# Reading a minibinder's interface with a Salmonella caspase family protein

The starting design is a 74-residue minibinder that lays its first strand alongside a strand of its target, a caspase family protein from Salmonella enterica. Backbone hydrogen bonds join the two, while other binder strands rest against neighboring helices and loops.

Target sequence: MRIALIVGINYYEHGGSLHGCVNDAHEVKAVLERHDGGAVNFDCRLLTGTGPTDRVNRGELKDQIEQLFKTDADIALFYFAGHGHIEATGALLQIVGGDKLIIPFC

Starting binder: QYDNVIIIRLNPRAPDDDRVVDVPAAARDDGRARVVARLIRRRDGRLELELLDPRRVARVERRGGFYALVFDFQ

Folding the sequences together gives this model.
């Protein structure tokens, strides 16, 4: 069983909105869902933040990331397009309201 | 700063399976997703990373059964 959570955030209230992240998320989902040689591909969930009235909620995102990595899957994949970077202790992601979410590597 | 983060956890208890997992990333210049790396799961649970376009991978971290990849999309 292979599962993926795919997130693309264009709209940021502070810190500068982006233009390609939602499209990137859709493109990545299409590749991950594709059957290749008859193999079962990823079961994908997509979250997008496209504007002031269509936002990714921090609490929901946190819960879904935790569920993703706690699920007993063979491969769990998280994809994020938006403001973010990797630190030694985890990945740091920015959410539309300027809040930050940390994914620990332990 | 780079806008794409990919985090992958390999389950160390999954049955032995020498499978290739394609890792896609989108390119901003043409808006298309393409496979930029492959993860190869070995029978002993090791996860090996094959970079197909190393110029686009800015950072790779491996800790506690996770791989975290950041891609540079020029």
């Amino acid at each position: 069983m292979r599962i993926a959570l795919i997130v693309g955030i264009n709209y940021y209230e502070h810190g500068g909105s982006l233009h390609g992240c939602v499209n990137d998320a859709h493109e990545v989902k299409a590749v991950l869902e594709r059957h290749d040689g008859g193999a079962v591909n990823f079961d994908c969930r997509l979250l997008t933040g496209t504007g002031p009235t269509d936002r990714v909620n921090r609490g929901e995102l946190k819960d879904q990331i935790e569920q993703l990595f706690k699920t007993d899957a063979d491969i769990a994949l998280f994809y994020f397009a938006g403001h973010g970077h990797i630190e030694a202790t985890g990945a740091l992601l920015q959410i539309v309201g300027g809040d930050k979410l940390i994914i620990p590597f332990c | 700063q780079y806008d794409n983060v990919i985090i992958i956890r390999l389950n160390p208890r999954a049955p032995d399976d020498d499978r290739v997992v394609d890792v896609p990333a989108a390119a901003r210049d043409d808006g298309r997703a393409r496979v930029v790396a492959r993860l190869i799961r070995r029978r002993d649970g090791r996860l090996e990373l094959e970079l197909l376009d190393p110029r686009r991978v800015a950072r790779v971290e491996r800790r506690g059964g996770f791989y975290a990849l950041v891609f540079d999309f020029q």

Every structure and binding effect here is predicted by computer, and none is measured in a laboratory. Each design makes its swaps in the parent, the best binder so far. Residues belong to the binder unless labelled as the target's.

## The paired strand and its neighbors

What happens with Asp3→Leu, Ile8→Ser and Arg9→Leu? Asp3 pairs its backbone with target Gly82, Ile8 touches target Leu77, and Arg9 hydrogen-bonds to the backbone of target Phe69, Thr71 and Ala73. Computed binding goes down sharply, and no reliable pose emerges. Leucine cannot donate arginine's side-chain hydrogen bonds, a plausible cause, though the other swaps may contribute.

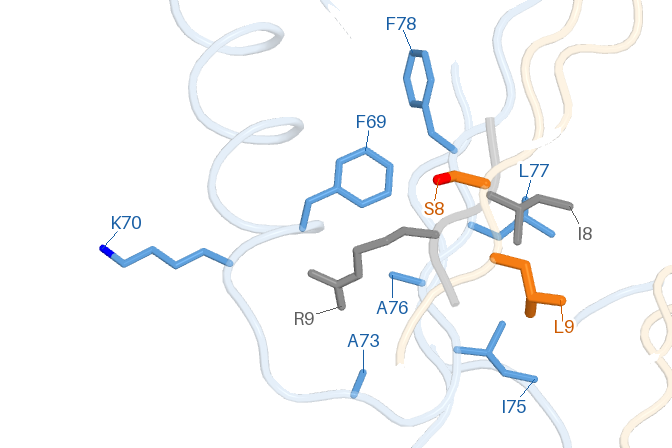
Arg9→Leu and Ile8→Ser, with old side chains gray, new ones orange, and target residues, including Phe69, Ala73 and Leu77, blue. Here and below, any dashes link polar atoms that lie close in one sampled model; the description keeps to bonds found in a majority of the models.

How do Asn11→Asp, Arg59→Lys and Arg63→Lys fare? Asn11 hydrogen-bonds to target Asp72 and Ala73, while the arginines touch target Ile86 and Phe105, respectively. The prediction is essentially unchanged, so the parent stays. Both lysines keep those contacts. Asp11 loses those bonds and sits near a like charge, but retains backbone pairing with target Asp74, which may suffice.

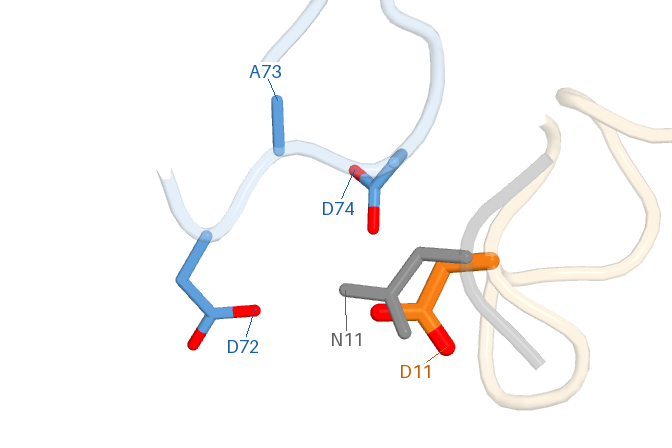
Asn11→Asp beside target Asp72, Ala73 and Asp74.

What about Ile7→Tyr, Pro24→Phe and Ala26→Asn? Ile7 nestles among target Phe69, Phe78 and Ile103, Pro24 meets target Val31 and Leu32, and Ala26 meets target Asp24. The calculation strongly disfavors this design and cannot place it with confidence. The aromatic rings may be too bulky for these hydrophobic sites.

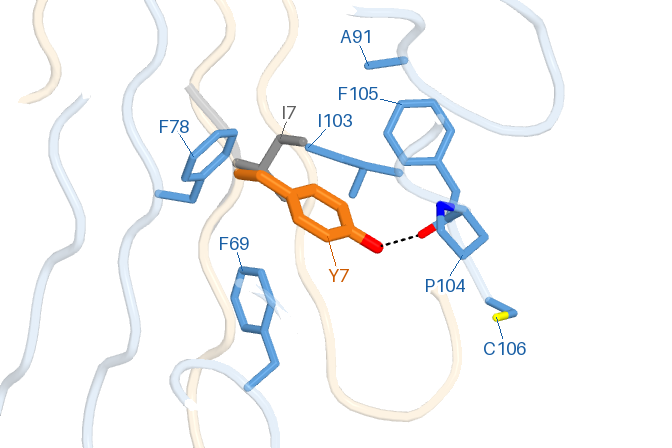
Ile7→Tyr among target Phe69, Phe78 and Ile103.

## The loop and the flanking strands

Where do Leu10→Ile, Asp18→Asn and Glu61→Arg lead? Leu10 touches target Ile75, Asp18 has no steady partner, and Glu61 lies against target Ile86. This design comes out far ahead in the prediction and becomes the parent. Asn18 hydrogen-bonds to target Arg2 and Asp74, and the Val20 backbone also engages that arginine. Ile10 and Arg61 keep the old contacts. Removing a negative charge near target Asp74 probably lets the loop settle, although that swap is not tested alone.

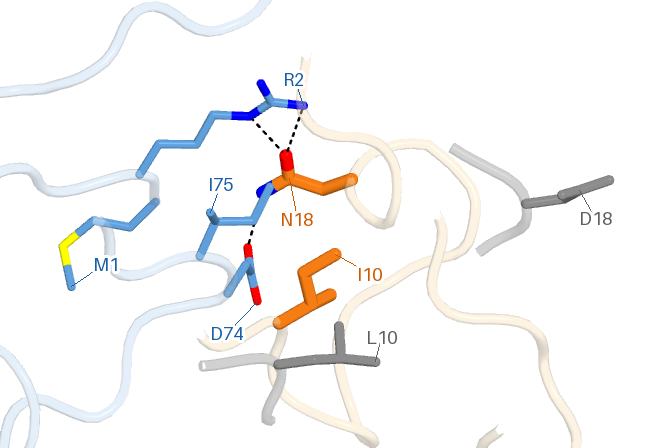
Asp18→Asn and Leu10→Ile near target Arg2, Asp74 and Ile75, with the old binder laid onto the new pose.

What follows from Ala14→Ser, Ala33→Pro and Arg61→Glu? Ala14 touches target Asp74, Ala33 target Glu27 and Val28, and Arg61 target Ile86. The modelled interface deteriorates greatly. Ser14 gains a hydrogen bond to target Asp74, but Asn18 loses its own, and Val20 releases target Arg2. Serine may compete with Asn18, while proline, lacking a backbone NH, may disturb its strand.

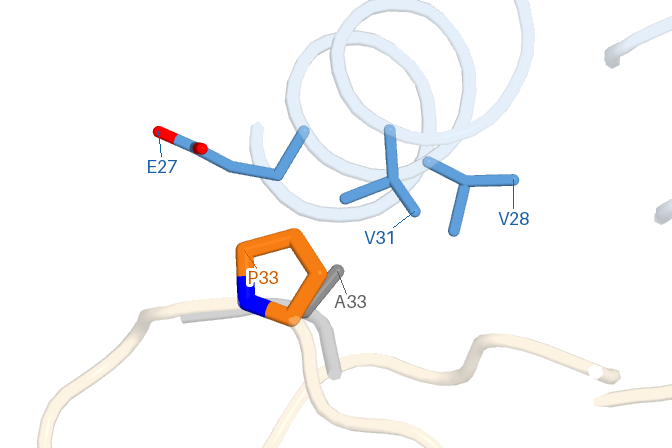
Ala33→Pro against target Glu27, Val28 and Val31.

## The first strand and the target's helices

What do Asp3→Ser, Ile8→Ala and Ala26→Pro change? Asp3 offers only backbone pairing with target Gly82, Ile8 contacts target Leu77, and Ala26 target Asp24. Computed binding goes up, making this the parent. Ser3 adds a hydrogen bond to the backbone of target Gly84, Ala8 still reaches target Leu77, and Pro26 extends to target Val28. The added bond and the proline ring's nonpolar contact plausibly outweigh losses elsewhere.

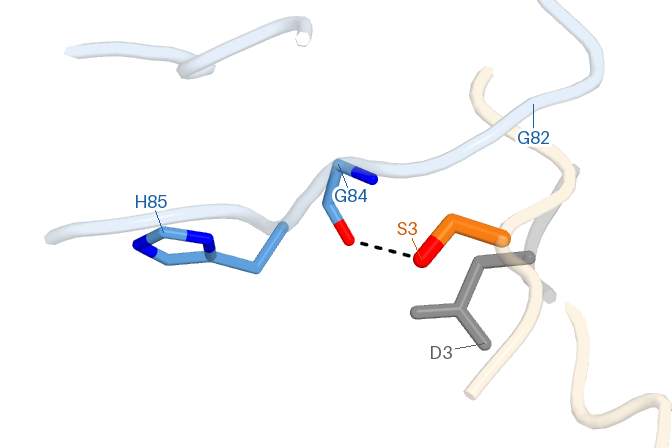
Asp3→Ser beside target Gly82, Gly84 and His85.

How does the target receive Arg9→Phe, Ile10→Asp and Val20→Tyr? Arg9 holds the target backbone around Thr71, Ile10 grazes target Asp74 and Ile75, and Val20's backbone bonds to target Arg2. The design falls far behind in the prediction, with no dependable placement. Likely liabilities are the removal of arginine's hydrogen-bond donors and a new carboxylate near target Asp74.

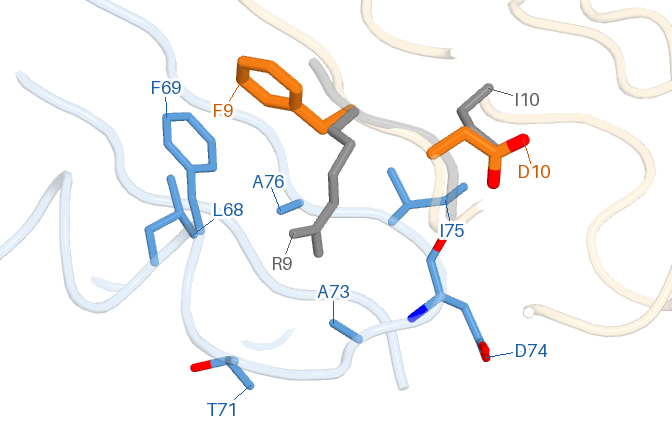
Arg9→Phe and Ile10→Asp near target Phe69, Thr71, Asp74 and Ile75.

And Asn4→Trp, Val5→Ile and Pro24→Trp? Asn4 hydrogen-bonds to target Tyr79, Val5 pairs with target Phe80, and Pro24 rests on target Val31 and Leu32. The calculation disfavors the combination. Trp4 reaches target Asp24, Val28 and Ala81, and Ile5 reaches target Gly84 and His85, but position 24 loses target Leu32 and Ile6 loses target Leu77. The added bulk may shift the paired strand.

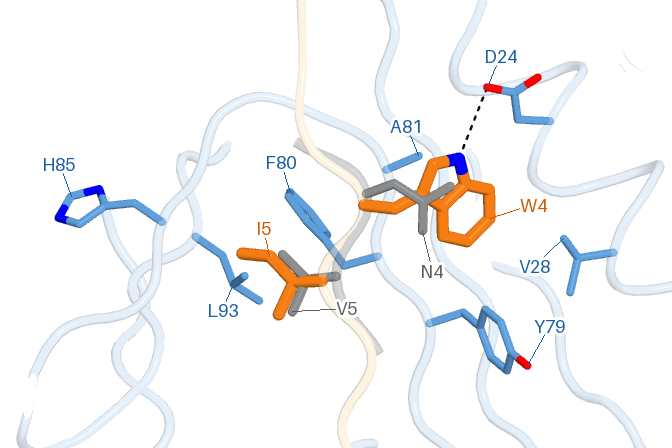
Val5→Ile and Asn4→Trp among target Asp24, Val28, Tyr79 and Phe80.

What comes of Ser3→Arg, Ile6→Val and Ala33→Val? Ser3 bonds to target Gly82 and Gly84, Ile6 contacts target Leu77 and Tyr79, and Ala33 target Glu27 and Val28. The modelled interface improves, and this design becomes the parent. Arg3 leans on target Cys21, Val6 keeps its partners, and Val33 meets target Glu27 and Val31. Tyr2 gains backbone pairing with target Gly84, so a longer stretch of paired backbone may explain the gain.

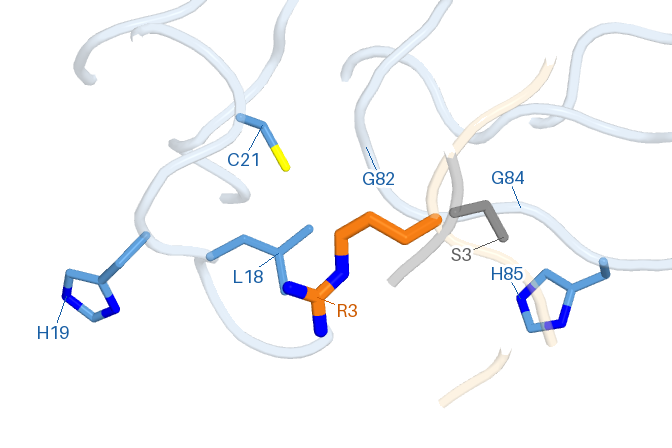
Ser3→Arg near target Cys21, Gly82 and Gly84.

## Around target Phe69 and Phe80

How do Asn4→Leu, Arg9→Met and Phe66→Ile compare? Asn4 bonds to target Tyr79, Arg9 to the target backbone near Phe69, and Phe66 touches target Phe69 and Phe105. Computed binding goes down. Leu4 and Met9 stay in contact but make no side-chain hydrogen bonds, and Ile66 has no steady partner. Nonpolar contact seems an incomplete substitute for those bonds, and losing the ring may add to the cost.

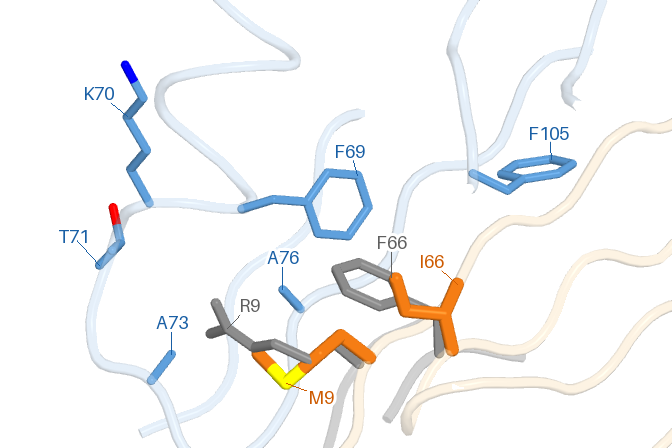
Arg9→Met and Phe66→Ile around target Phe69, Thr71 and Phe105.

What is the effect of Val5→Ile, Asn18→His and Gln74→Thr? Val5 lies against target Phe80, Asn18 links target Arg2 and Asp74, and Gln74 hydrogen-bonds to target His83. In the prediction, this design scores below the parent. His18 keeps only target Asp74, and Thr74 loses contact. Ile5 again reaches target Gly84, possibly displacing Tyr2, whose backbone pairing there disappears.

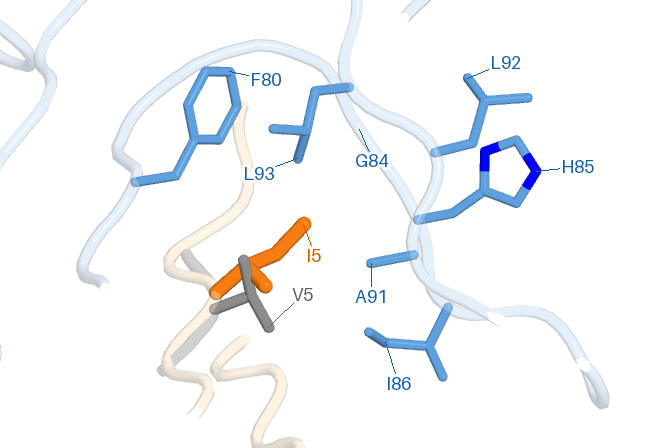
Val5→Ile beside target Phe80, Gly84 and His85.

What if the swaps are Arg9→Leu, Asn11→Phe and Val20→Tyr? Arg9 and Asn11 hydrogen-bond to the target loop spanning Thr71 to Asp74, and Val20's backbone to target Arg2. The design is heavily disfavored by the calculation, which finds no convincing pose. Nonpolar replacements probably leave that loop's oxygen atoms without partners.

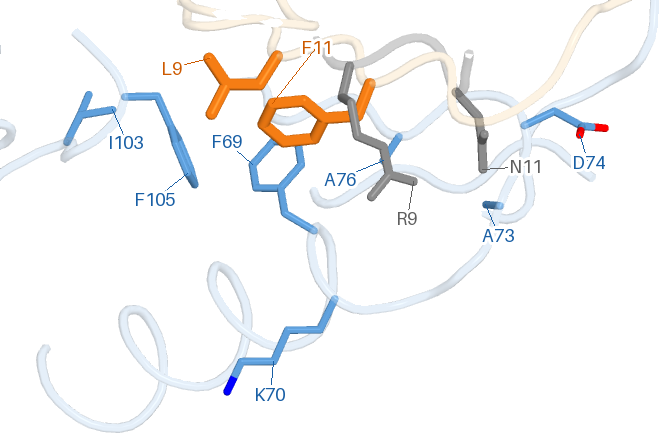
Arg9→Leu and Asn11→Phe near target Phe69, Ala73 and Asp74, with the variant laid onto the earlier design's pose.

Where do Arg9→Lys, Asn18→Asp and Pro26→Ala leave the binder? Arg9 bonds to target Phe69, Thr71 and Ala73, Asn18 to target Arg2 and Asp74, and Pro26 touches target Asp24 and Val28. Computed binding goes down steeply. Lys9 lacks those bonds, and Ala26 loses target Val28. Asp18 forms a salt bridge with target Arg2 but sits near target Asp74, where repulsion may offset the attraction.

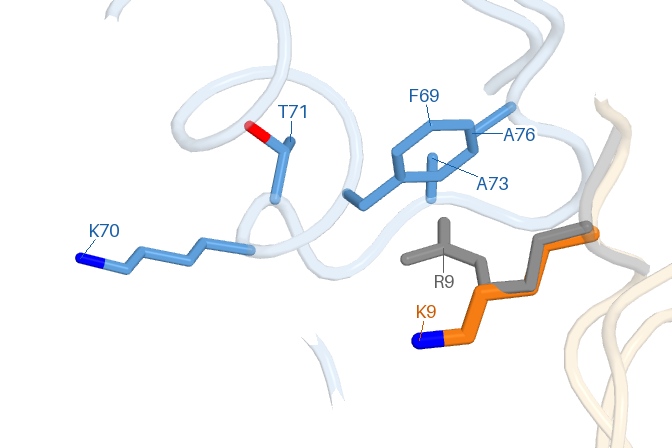
Arg9→Lys beside target Phe69, Thr71 and Ala73.

How does Arg9→Lys behave alongside Arg61→Glu and Phe66→Ile? Arg9 starts with the same bonds, Arg61 brushes target Gly90, and Phe66 contacts target Phe69 and Phe105. This design comes out behind in the prediction. Lysine's side chain bonds only to target Phe69, and Ile66 merely grazes target Cys106, although Glu61 gains target Ile86 and Phe105. Positive charge alone apparently cannot reproduce arginine's broad array of donors.

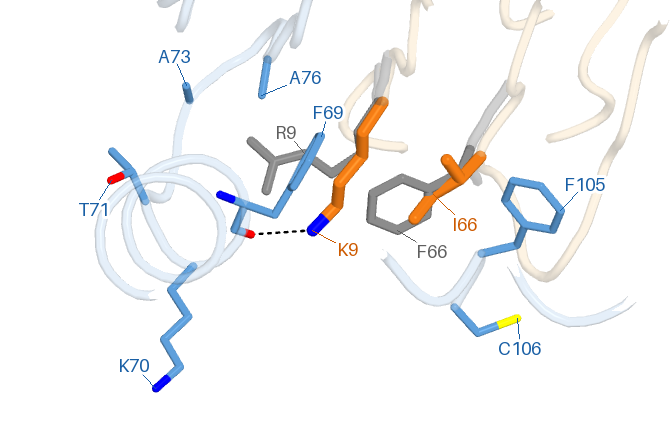
Arg9→Lys and Phe66→Ile near target Phe69, Phe105 and Cys106.

## The strand ends and the rim

What do Tyr2→Trp, Ala8→Thr and Phe73→Tyr bring? Tyr2 lies along target Gly84, His85 and Ile86, Ala8 skims target Ala76 and Leu77, and Phe73 touches target Ile86. The modelled interface deteriorates. Trp2 reaches target Phe80 and Thr8 remains peripheral, but neither Trp2 nor Tyr73 holds target Ile86, and Arg3 leaves target Cys21. Giving up these nonpolar contacts may be the cost.

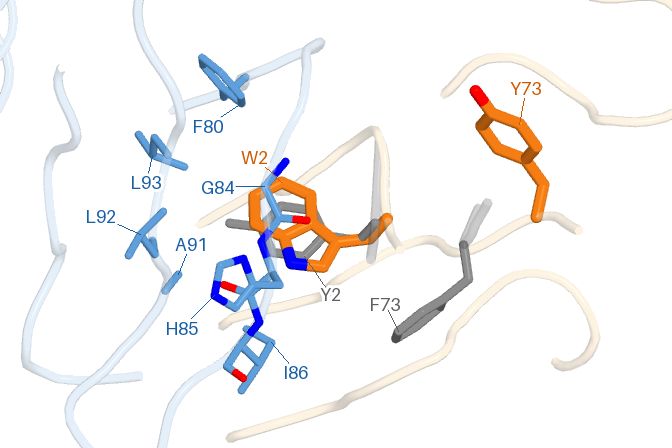
Tyr2→Trp and Phe73→Tyr around target Phe80, His85, Ile86 and Leu93.

What results from Arg9→Glu, Pro15→His and Pro24→Lys? Arg9 bonds to the target backbone, Pro15 lightly contacts target Asp74, and Pro24 sits on target Leu32. The design scores far below the parent in the prediction and has no trustworthy pose. Glutamate cannot donate hydrogen bonds to backbone carbonyls, and lysine brings charge to a hydrophobic patch, so either could contribute.

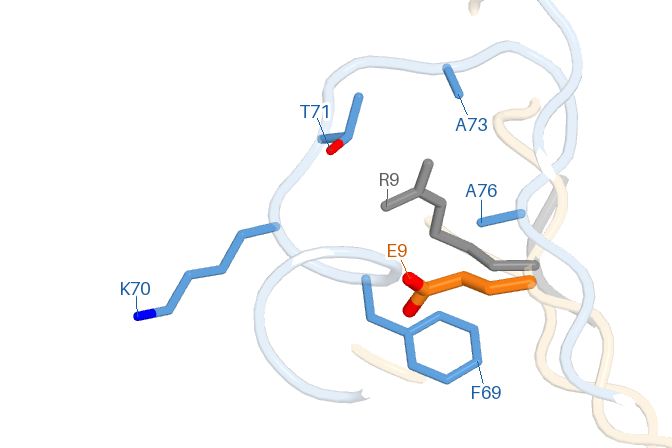
Arg9→Glu beside target Phe69, Thr71 and Ala73.

How about Arg3→Phe, Asn18→Asp and Val33→Pro? Arg3 touches target Cys21, Asn18 links target Arg2 and Asp74, and Val33 meets target Glu27 and Val31. Computed binding goes down a long way. Phe3 settles among target Phe80, Ile86 and Leu93, but Tyr2 loses its backbone pairing. Asp18 again faces both charges, and Pro33 scarcely reaches the helix. Each could plausibly loosen the fit.

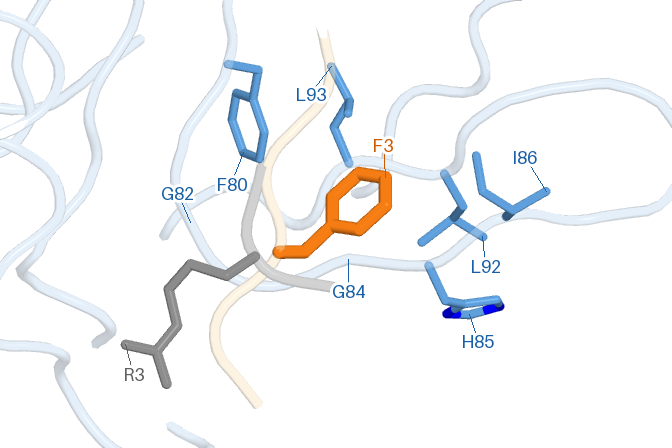
Arg3→Phe among target Phe80, His85, Ile86 and Leu93.

What happens under Ile10→Ala, Pro26→Lys and Phe73→His? Ile10 contacts target Ile75, Pro26 target Asp24 and Val28, and Phe73 target Ile86. The modelled interface deteriorates severely. Lys26 gains a salt bridge with target Asp24, but each swapped position loses its hydrophobic partner, and Val20 releases target Arg2. The ion pair is probably poor compensation.

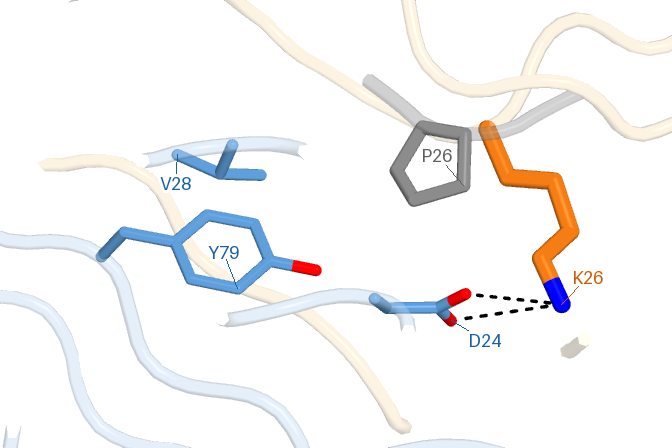
Pro26→Lys near target Asp24, Val28 and Tyr79.

Where do Ala8→Leu, Arg61→Tyr and Val70→Met land? Ala8 skims target Ala76 and Leu77, Arg61 brushes target Gly90, and Val70 touches target Leu92. The design comes out far behind in the prediction. Leu8 meets target Leu77, and Tyr61 and Met70 both reach target Ile86. Meanwhile Tyr2 loses its backbone pairing, and the Arg3 and Val5 side chains leave target Cys21 and Phe80, suggesting that added bulk displaces the start of the strand.

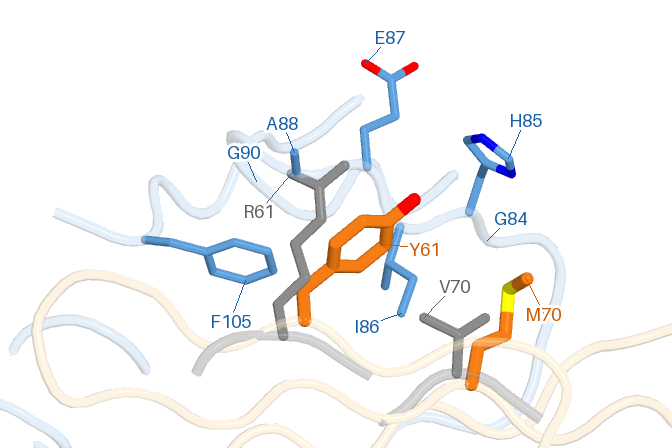
Arg61→Tyr and Val70→Met around target His85, Ile86, Glu87 and Ala88.

## The whole interface

The best design overall carries Asp3→Arg, Ile6→Val, Ile8→Ala, Leu10→Ile, Asp18→Asn, Ala26→Pro, Ala33→Val and Glu61→Arg. Its computed binding is far above the start's, and its interface is predicted with confidence.

Final binder: QYRNVVIARINPRAPDDNRVVDVPAPARDDGRVRVVARLIRRRDGRLELELLDPRRVARVRRRGGFYALVFDFQ

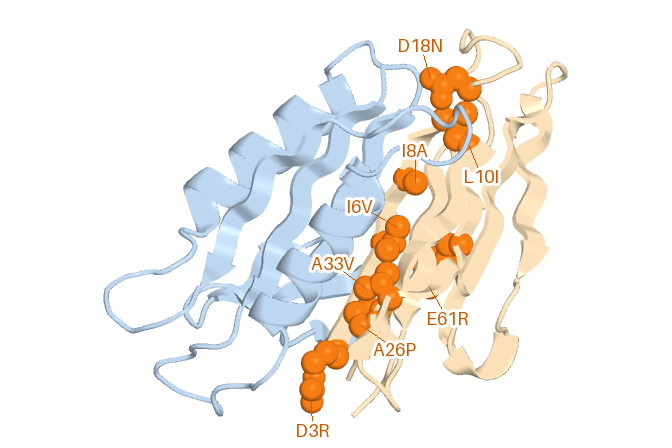
The whole final complex, with the target pale blue, the binder pale orange, and side chains that differ from the start as orange spheres.

What does this target want from a binder? Because the swaps come in groups, preferences at single positions remain inferences. The predictions favor a first strand and adjoining loop whose backbone pairs with the target from Gly84 back to Asp74. Along it, they favor modest hydrophobic side chains at positions 5, 6, 7 and 10, with Ile7 among target Phe69, Phe78 and Ile103. Alanine suffices at position 8.

Among polar contacts, they favor arginine at position 9 to reach the target's backbone carbonyls, and every design replacing it falls behind. At position 18 they favor neutral asparagine, whose amide can accept a hydrogen bond from target Arg2 and donate one to target Asp74. On the flanks, they favor compact, nonpolar Pro24, Pro26 and Val33 against the target helix, Phe66 against target Phe69 and Phe105, and Tyr2 and Phe73 against target Ile86.

The predictions disfavor designs with acids at positions 9, 10 or 18, proline at 33, or large side chains at 24. They also disfavor added bulk that wins local contacts while disturbing the paired strand.